The target is a bacterial nucleotidyltransferase: MNQKKDIRWKLRFQNYSKAFALLRLVIEDNEDILTLSDLEKEGLIKRFEFTLELAWKTLKDKMQEDGIIIDKISPKFILKLAYNSQYISDIEIWMAMINDRNLMSHTYNFANFNKVLKALQDTYYFHLETLYLDFIEQDLNE

The starting design is a 65-residue minibinder: SEEAAQERLLQQFQQILQERPEEMPEFMDPDLLQELLSMEPVTEYDRQLAEVAREYRAWLRRQGQ

Predicted complex (target, then binder):
Amino acid sequence: MNQKKDIRWKLRFQNYSKAFALLRLVIEDNEDILTLSDLEKEGLIKRFEFTLELAWKTLKDKMQEDGIIIDKISPKFILKLAYNSQYISDIEIWMAMINDRNLMSHTYNFANFNKVLKALQDTYYFHLETLYLDFIEQDLNE
Amino acid sequence: SEEAAQERLLQQFQQILQERPEEMPEFMDPDLLQELLSMEPVTEYDRQLAEVAREYRAWLRRQGQ
Repeated sequence: MNQKKDIRWKLRFQNYSKAFALLRLVIEDNEDILTLSDLEKEGLIKRFEFTLELAWKTLKDKMQEDGIIIDKISPKFILKLAYNSQYISDIEIWMAMINDRNLMSHTYNFANFNKVLKALQDTYYFHLETLYLDFIEQDLNE
Repeated sequence: SEEAAQERLLQQFQQILQERPEEMPEFMDPDLLQELLSMEPVTEYDRQLAEVAREYRAWLRRQGQ
């Protein structure tokens, strides 16, 4: 078996784990993240965006390790492939995360930030946590 | 254990860099390298991993990359 491919996804996953841990610290320390200062909200948005980027890149690297041929590198294509290959569920939530990230990259608007932050605390965080738990189980079992 | 898995991964990275650095792109793309270099190290493992990543970047620069 080609053991060198394991290195890529595991290194990417370690970066995901670090990004997720920083996101988790804010989410778990605050009952309502909408009460955070504007500077704190901007920081949290950046943490969400970085964690999301690493989520789909880790999925890409894991799928490549598992022998899946990847013809196109984009977040939506990778997430759809991951869903169709049963690496993730709830594709509509993952697509919503990508759409929200794209929206925030084009506008500086705190109404949009608050909407995304509410979705993060209510829904997106759970899915990012589920991905973390799934991958940590796979990492420890290998 | 997690520590044992981290040590194996670090040793693999170091060994490939020392012995066959031209094979590194098989598991280290520029995006991953930048991520390793940009994240704040917390543990001694993190610091050692960042050091190996810096050595690989130096090797790339010597190759004109």

The site is helical. The target's I7 and L11 offer a nonpolar surface, F50 and L54 add further hydrophobic side chains, and around them lie the polar Q14 and N15 and the positively charged K4, R8, R12, K18 and K57. All structures and outcomes here are computed predictions, not measurements. Each mutant is made from the best design so far, the incumbent, and compared with it.

If the starting design acquires E35->W, which way does binding move?

Result: Far downward, the prediction says. The binder's E35, in helix 3, forms salt bridges with target R12 and K57, hydrogen-bonds to N15 and rests against L54. The mutant cannot be placed reliably on the target, probably because a bulky, neutral ring cannot take over that polar network.

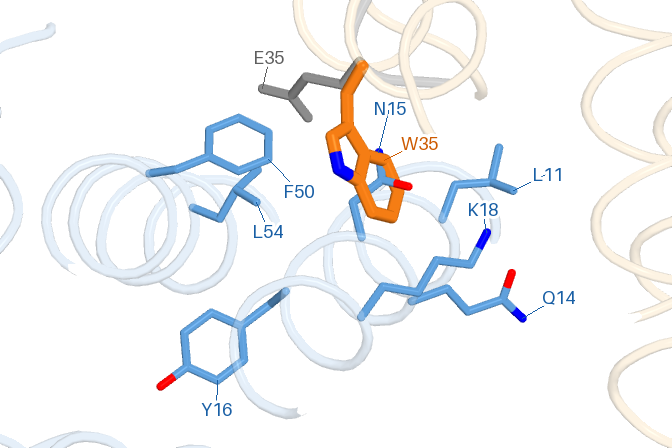
E35->W is overlaid on the earlier pose near target N15, F50 and L54, with the old side chain gray, the new one orange and target residues blue. Each close-up shows one of several predicted models, with close polar atoms joined by dashes; the discussion ignores those that don't recur across predictions.

Does L32->E/M39->Q reduce the binder's affinity for the target?

Result: Yes, predicted affinity falls sharply. The binder's L32, in helix 3, lies against target R8, L11 and R12, and its loop residue M39 against N15, K18, A19 and F50. No dependable pose emerges. Both swaps put polar groups where greasy side chains sat, so either could be responsible.

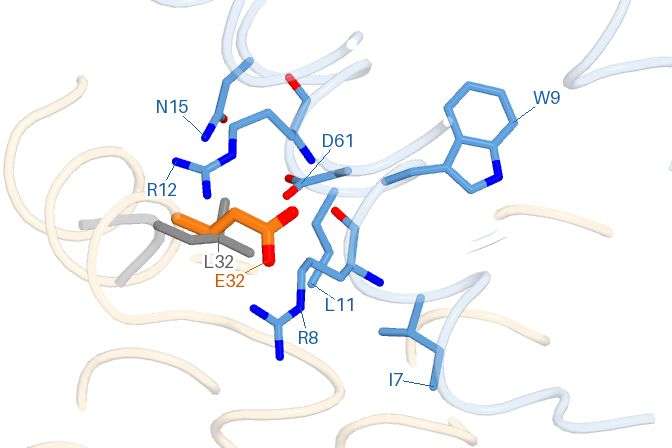
L32->E is laid onto the earlier pose beside target R8, L11 and R12.

What does F27->Y/D29->A do to binding?

Result: It severely impairs modelled binding. The binder's F27, in helix 2, touches target K4 and I7, while its loop residue D29 pairs with target R12. Alanine cannot make that salt bridge, a plausible cost, but the mutant's placement is uncertain and the swaps are not separated.

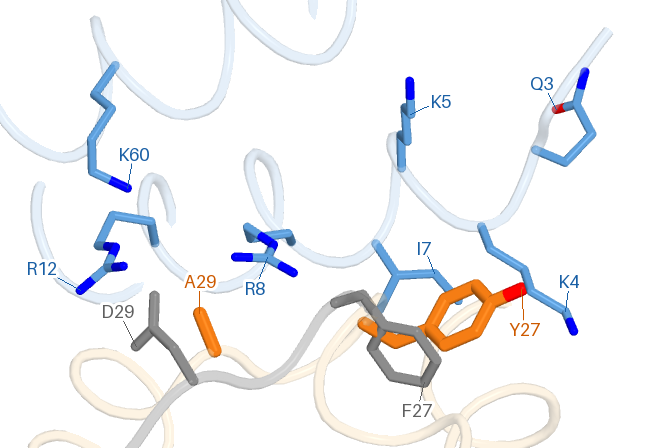
F27->Y/D29->A is superimposed on the earlier pose near target K4, I7 and R12.

Suppose the incumbent takes on E23->F/L49->F: where does binding go?

Result: Steeply down, most likely. The binder's E23, in helix 2, forms a salt bridge with target K4, and its L49, in helix 4, meets target L11. One ring removes a charge and the other may crowd a hydrophobic contact, though there is no trustworthy pose to confirm either cause.

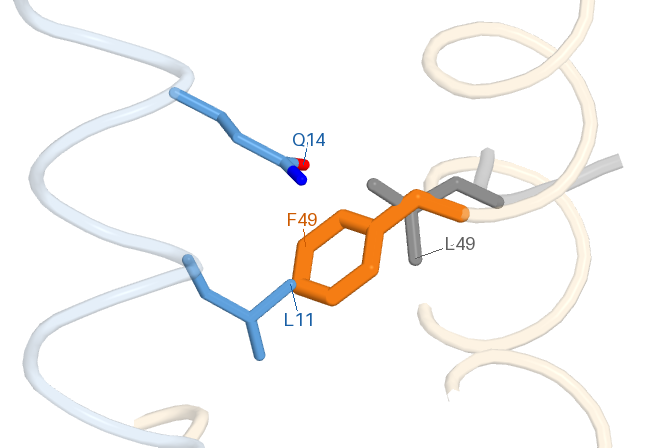
L49->F is laid onto the earlier pose next to target L11 and Q14.

Does L9->R weaken the binder's hold?

Result: Yes, the predicted hold is plainly weaker. From helix 1, the binder's L9 nestles against target I7, K10 and L11. The arginine mutant has no settled pose; presumably its positive charge is unwelcome on a nonpolar surface beside a lysine.

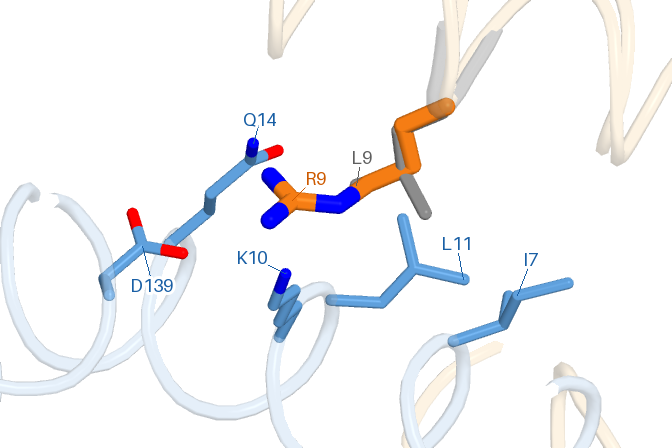
L9->R is overlaid on the earlier pose among target I7, K10 and L11.

How does L9->G/E35->Y affect binding?

Result: Computed binding suffers greatly. Glycine removes the side chain that covered target I7 and L11 and tends to loosen helices, while tyrosine lacks the charge that attracted target R12 and K57. The complex is too uncertain to show which loss matters more.

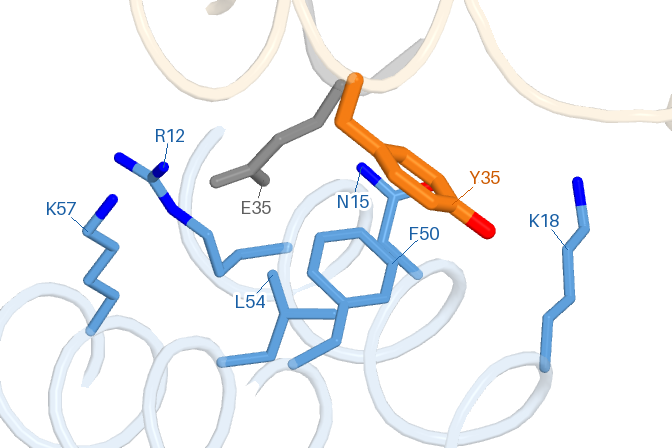
E35->Y is superimposed on the earlier pose near target R12, N15 and K57.

With M39->E/Q48->R in the incumbent, which direction would binding take?

Result: Strongly downward, by prediction. The binder's Q48, in helix 4, has no consistent partner on the target, whereas its M39 lies against target A19 and F50. A carboxylate may suit that surface poorly, even with target K18 nearby. Without a reliable pose or a lone swap, however, R48 cannot be cleared.

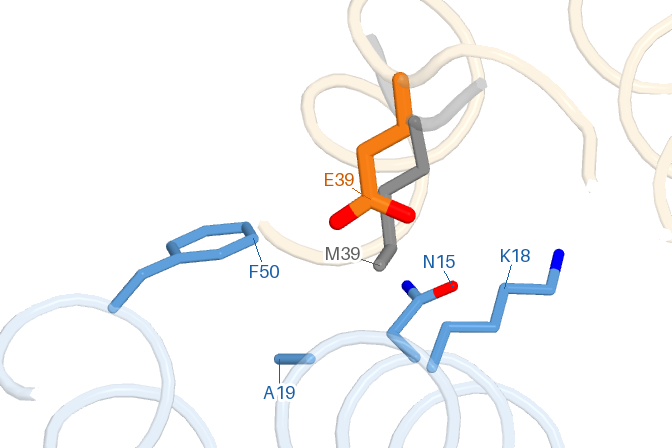
M39->E is laid onto the earlier pose beside target N15, K18, A19 and F50.

Does Q12->V/E35->D lower affinity?

Result: Yes, expected affinity is far lower. The binder's Q12, in helix 1, leans on target I7, and valine is less suited to a helix. Aspartate keeps the charge at binder position 35 but is a carbon shorter, so it may fail to span target R12, N15 and K57. Both ideas are conjecture, as the pose is unresolved.

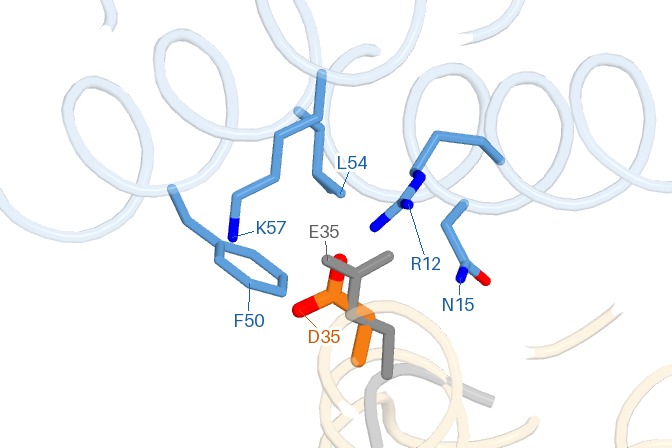
E35->D is shown with target R12, N15, L54 and K57.

What happens to binding with P25->E/F27->V?

Result: Predicted binding improves, and this mutant becomes the incumbent. In the binder's helix 2, P25 had no steady contact, whereas E25 makes a backbone hydrogen bond to target R8. V27 touches target K4 and I7, as phenylalanine did. The binder's E23 and E26 also settle against target K4, and its Q12 hydrogen-bonds to the backbone of target Q3. Removing proline may let the helix seat better, but neither swap can claim the gain alone.

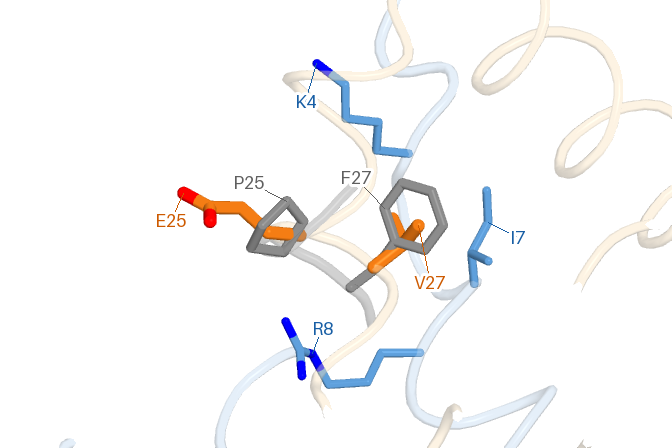
P25->E/F27->V is shown with target K4, I7 and R8.

If this incumbent acquires L36->I/A50->Q, which way does binding shift?

Result: Upward, most likely, and both swaps are carried forward. In helix 3, the binder's L36 only grazes target N15, and I36 brushes both L11 and N15. Binder position 50, in helix 4, has no lasting target contact before or after. These contacts do not explain the improvement.

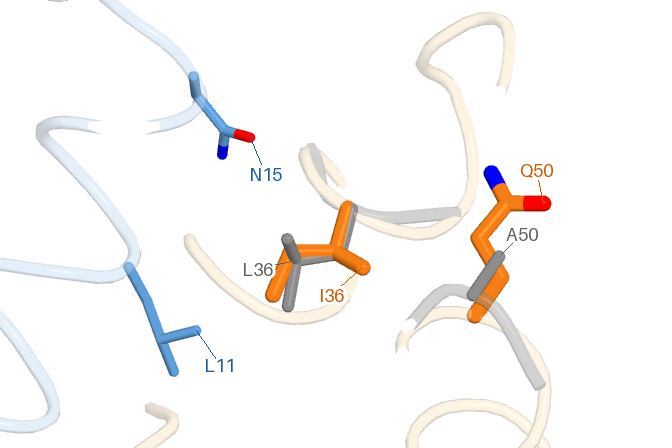
L36->I/A50->Q appears with target L11 and N15.

Does E35->Q/M39->L cost the binder affinity?

Result: Yes, a great deal in the prediction. The binder's Q35 hydrogen-bonds to target R12 and touches L54, but glutamate's salt bridges to R12 and K57 and its hydrogen bond to N15 are gone. The binder's L39 still meets target N15 and F50 but loses K18. Similar shapes apparently cannot replace the charge of one residue, the reach of the other, or both.

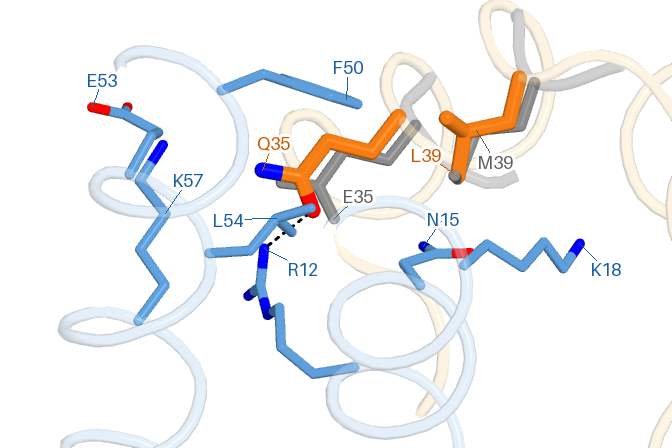
E35->Q/M39->L is drawn among target R12, N15, K18, F50 and K57.

What does E25->Q/V27->Y do to binding?

Result: It leaves modelled binding about the same, so the incumbent stays. The binder's E25, by now barely reaching target R8, gives way to a glutamine with a backbone hydrogen bond to it. Y27 covers target K4 and I7 as valine did. Elsewhere, binder Q12 loses target Q3 and I7 and binder E26 its salt bridge to K4, while binder E35 gains packing against R12. Either both positions are tolerant or the effects cancel.

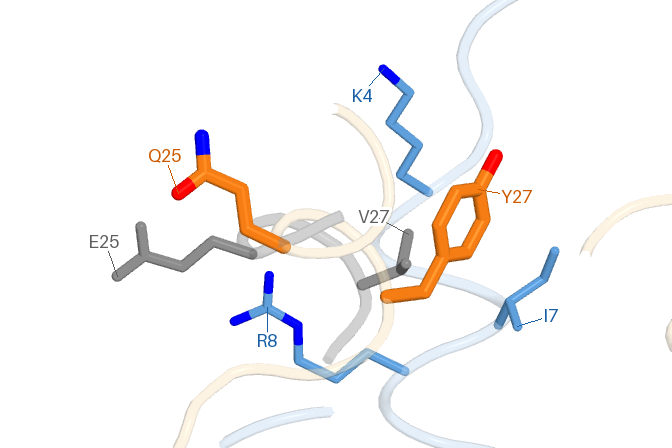
E25->Q/V27->Y is shown beside target K4, I7 and R8.

Imagine E23->W/L32->T in the incumbent: where would binding head?

Result: Far downward, as computed. The binder's W23 lies against target K4 but cannot keep glutamate's salt bridge. Its T32 retains target L11 and hydrogen-bonds to R12, giving up leucine's packing against R8 and R12. Binder Q12 also loses its bond to target Q3. New contacts from binder M28 and I36 to target L11 seem too little to compensate.

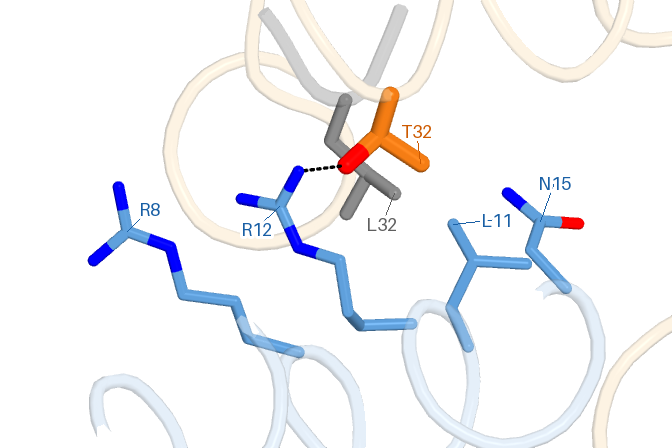
L32->T appears with target R8, L11 and R12.

Does M39->R reduce affinity?

Result: Yes, predicted affinity drops heavily. The binder's M39 fits against target N15, K18 and F50. Arginine keeps only K18 and brings a like charge close to it. Lost packing and repulsion are the likely causes, and this time position 39 is tested alone.

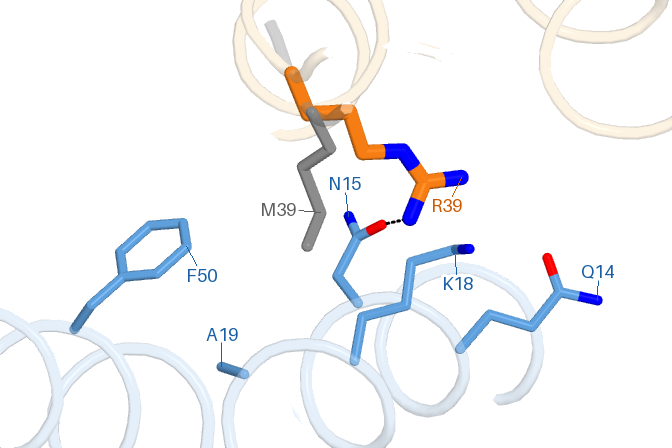
M39->R is drawn near target N15, K18 and F50.

How does binding respond to R8->K/D29->L?

Result: It is predicted to be much weaker. The binder's own R8, in helix 1, sits near the like charge of target K10, and its replacement just skims target E142. The binder's D29 forms salt bridges with target R8 and R12, whereas L29 merely rests on target R8. Losing those bridges probably outweighs any relief from moving an acid away from target D61, which would also fit the earlier mutant containing D29->A.

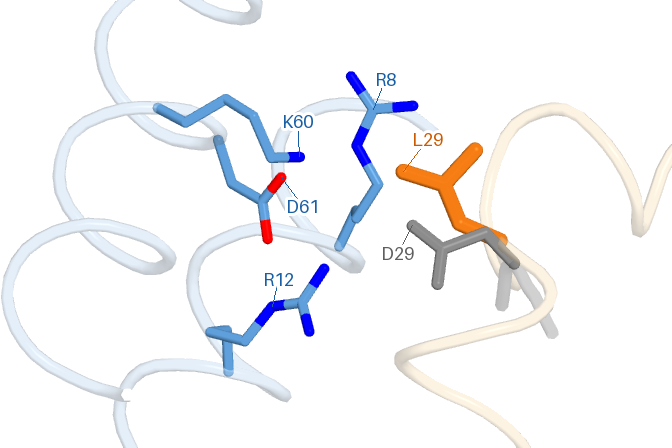
D29->L is shown with target R8, R12 and D61.

Were the incumbent to acquire L9->N/D31->Q, which way would binding go?

Result: Sharply down, most likely. The binder's L9 covers target I7 and L11, and its D31, in helix 3, pairs with target R12 and K57. The mutant finds no convincing pose. Neutral, polar amides would supply neither the hydrophobic surface nor the charge, so both swaps may contribute.

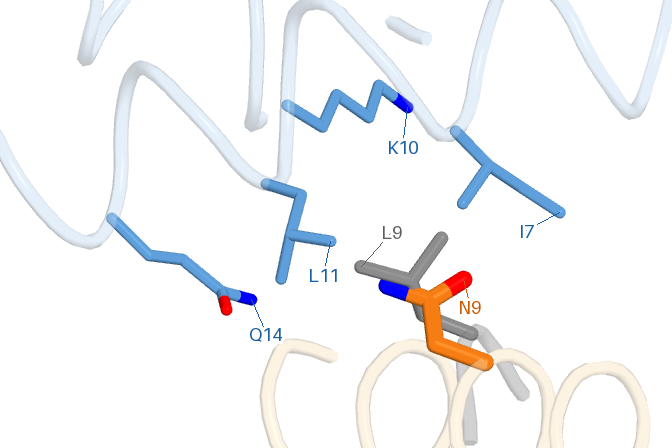
L9->N appears beside target I7, K10 and L11.

Does E23->L/E25->W diminish affinity?

Result: Yes, computed affinity falls a long way. Helix 2 of the binder loses E23, which pairs with target K4, and E25, which lightly touches target R8. The new arrangement is uncertain. Every mutant lacking E23 has fared poorly, suggesting that its salt bridge matters, although each carried another swap.

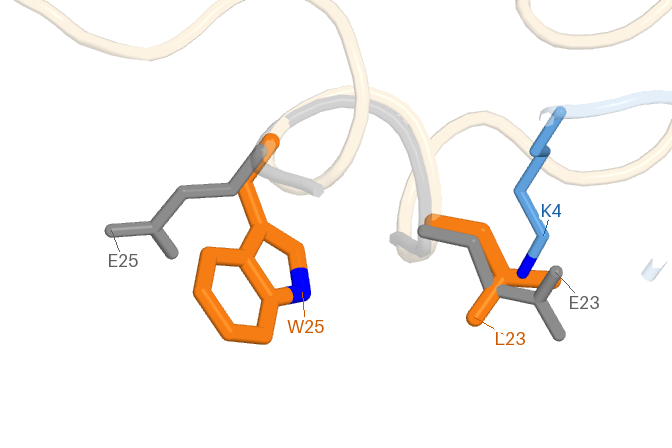
E23->L/E25->W is overlaid on the earlier pose near target K4.

What does F13->V do to binding?

Result: It greatly enhances predicted binding, and the swap is kept. The binder's F13, in helix 1, has no steady target contact, yet the smaller V13 packs against target L11. Binder M28 also reaches L11, and binder Q6 touches and hydrogen-bonds to target Q14. In exchange, the binder gives up Q12's bond to target Q3, E26's salt bridge to target K4 and L32's contact with target R8. Removing the ring may let the binder close more snugly around L11.

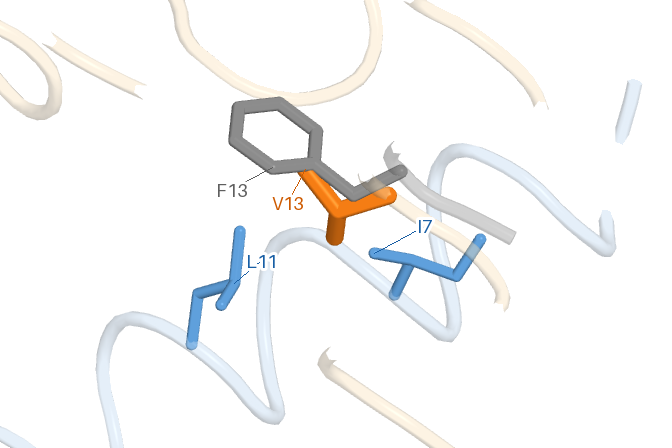
F13->V is shown with target I7 and L11.

The best design overall carries F13->V/P25->E/F27->V/L36->I/A50->Q and is predicted to bind far better than the start, with a confidently modelled interface: SEEAAQERLLQQVQQILQERPEEMEEVMDPDLLQEILSMEPVTEYDRQLQEVAREYRAWLRRQGQ

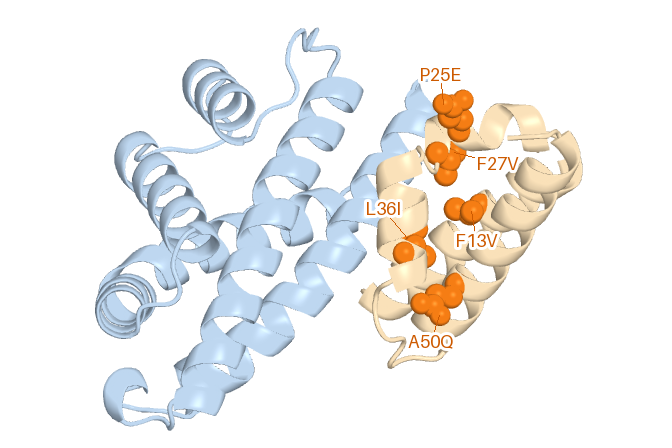
The final complex shows the target in pale blue and the binder in pale orange, with side chains that differ from the start as orange spheres.

What, then, does this target want? The predictions favor nonpolar cover for its I7 and L11, supplied by the binder's L9, V13, V27, M28, L32 and L49. Valine over phenylalanine at position 13 is the only gain traced to a single swap. Binder positions 25 and 27 look more permissive, and I36 and Q50 are supported only as a pair.

Around that patch, the predictions favor acids facing the target's basic residues: binder E23 toward K4, D29 toward R12, D31 toward R12 and K57, and a full-length glutamate at 35 toward R12 and the neighboring N15. They also favor methionine at binder position 39, against target N15, K18 and F50.

The predictions argue directly against arginine at binder position 9 or 39 and tryptophan at 35. With the caution due to paired swaps, they also discourage polar residues at 9 and 32, other replacements for M39, shortening E35, and removing the negative charge at 23, 29, 31 or 35.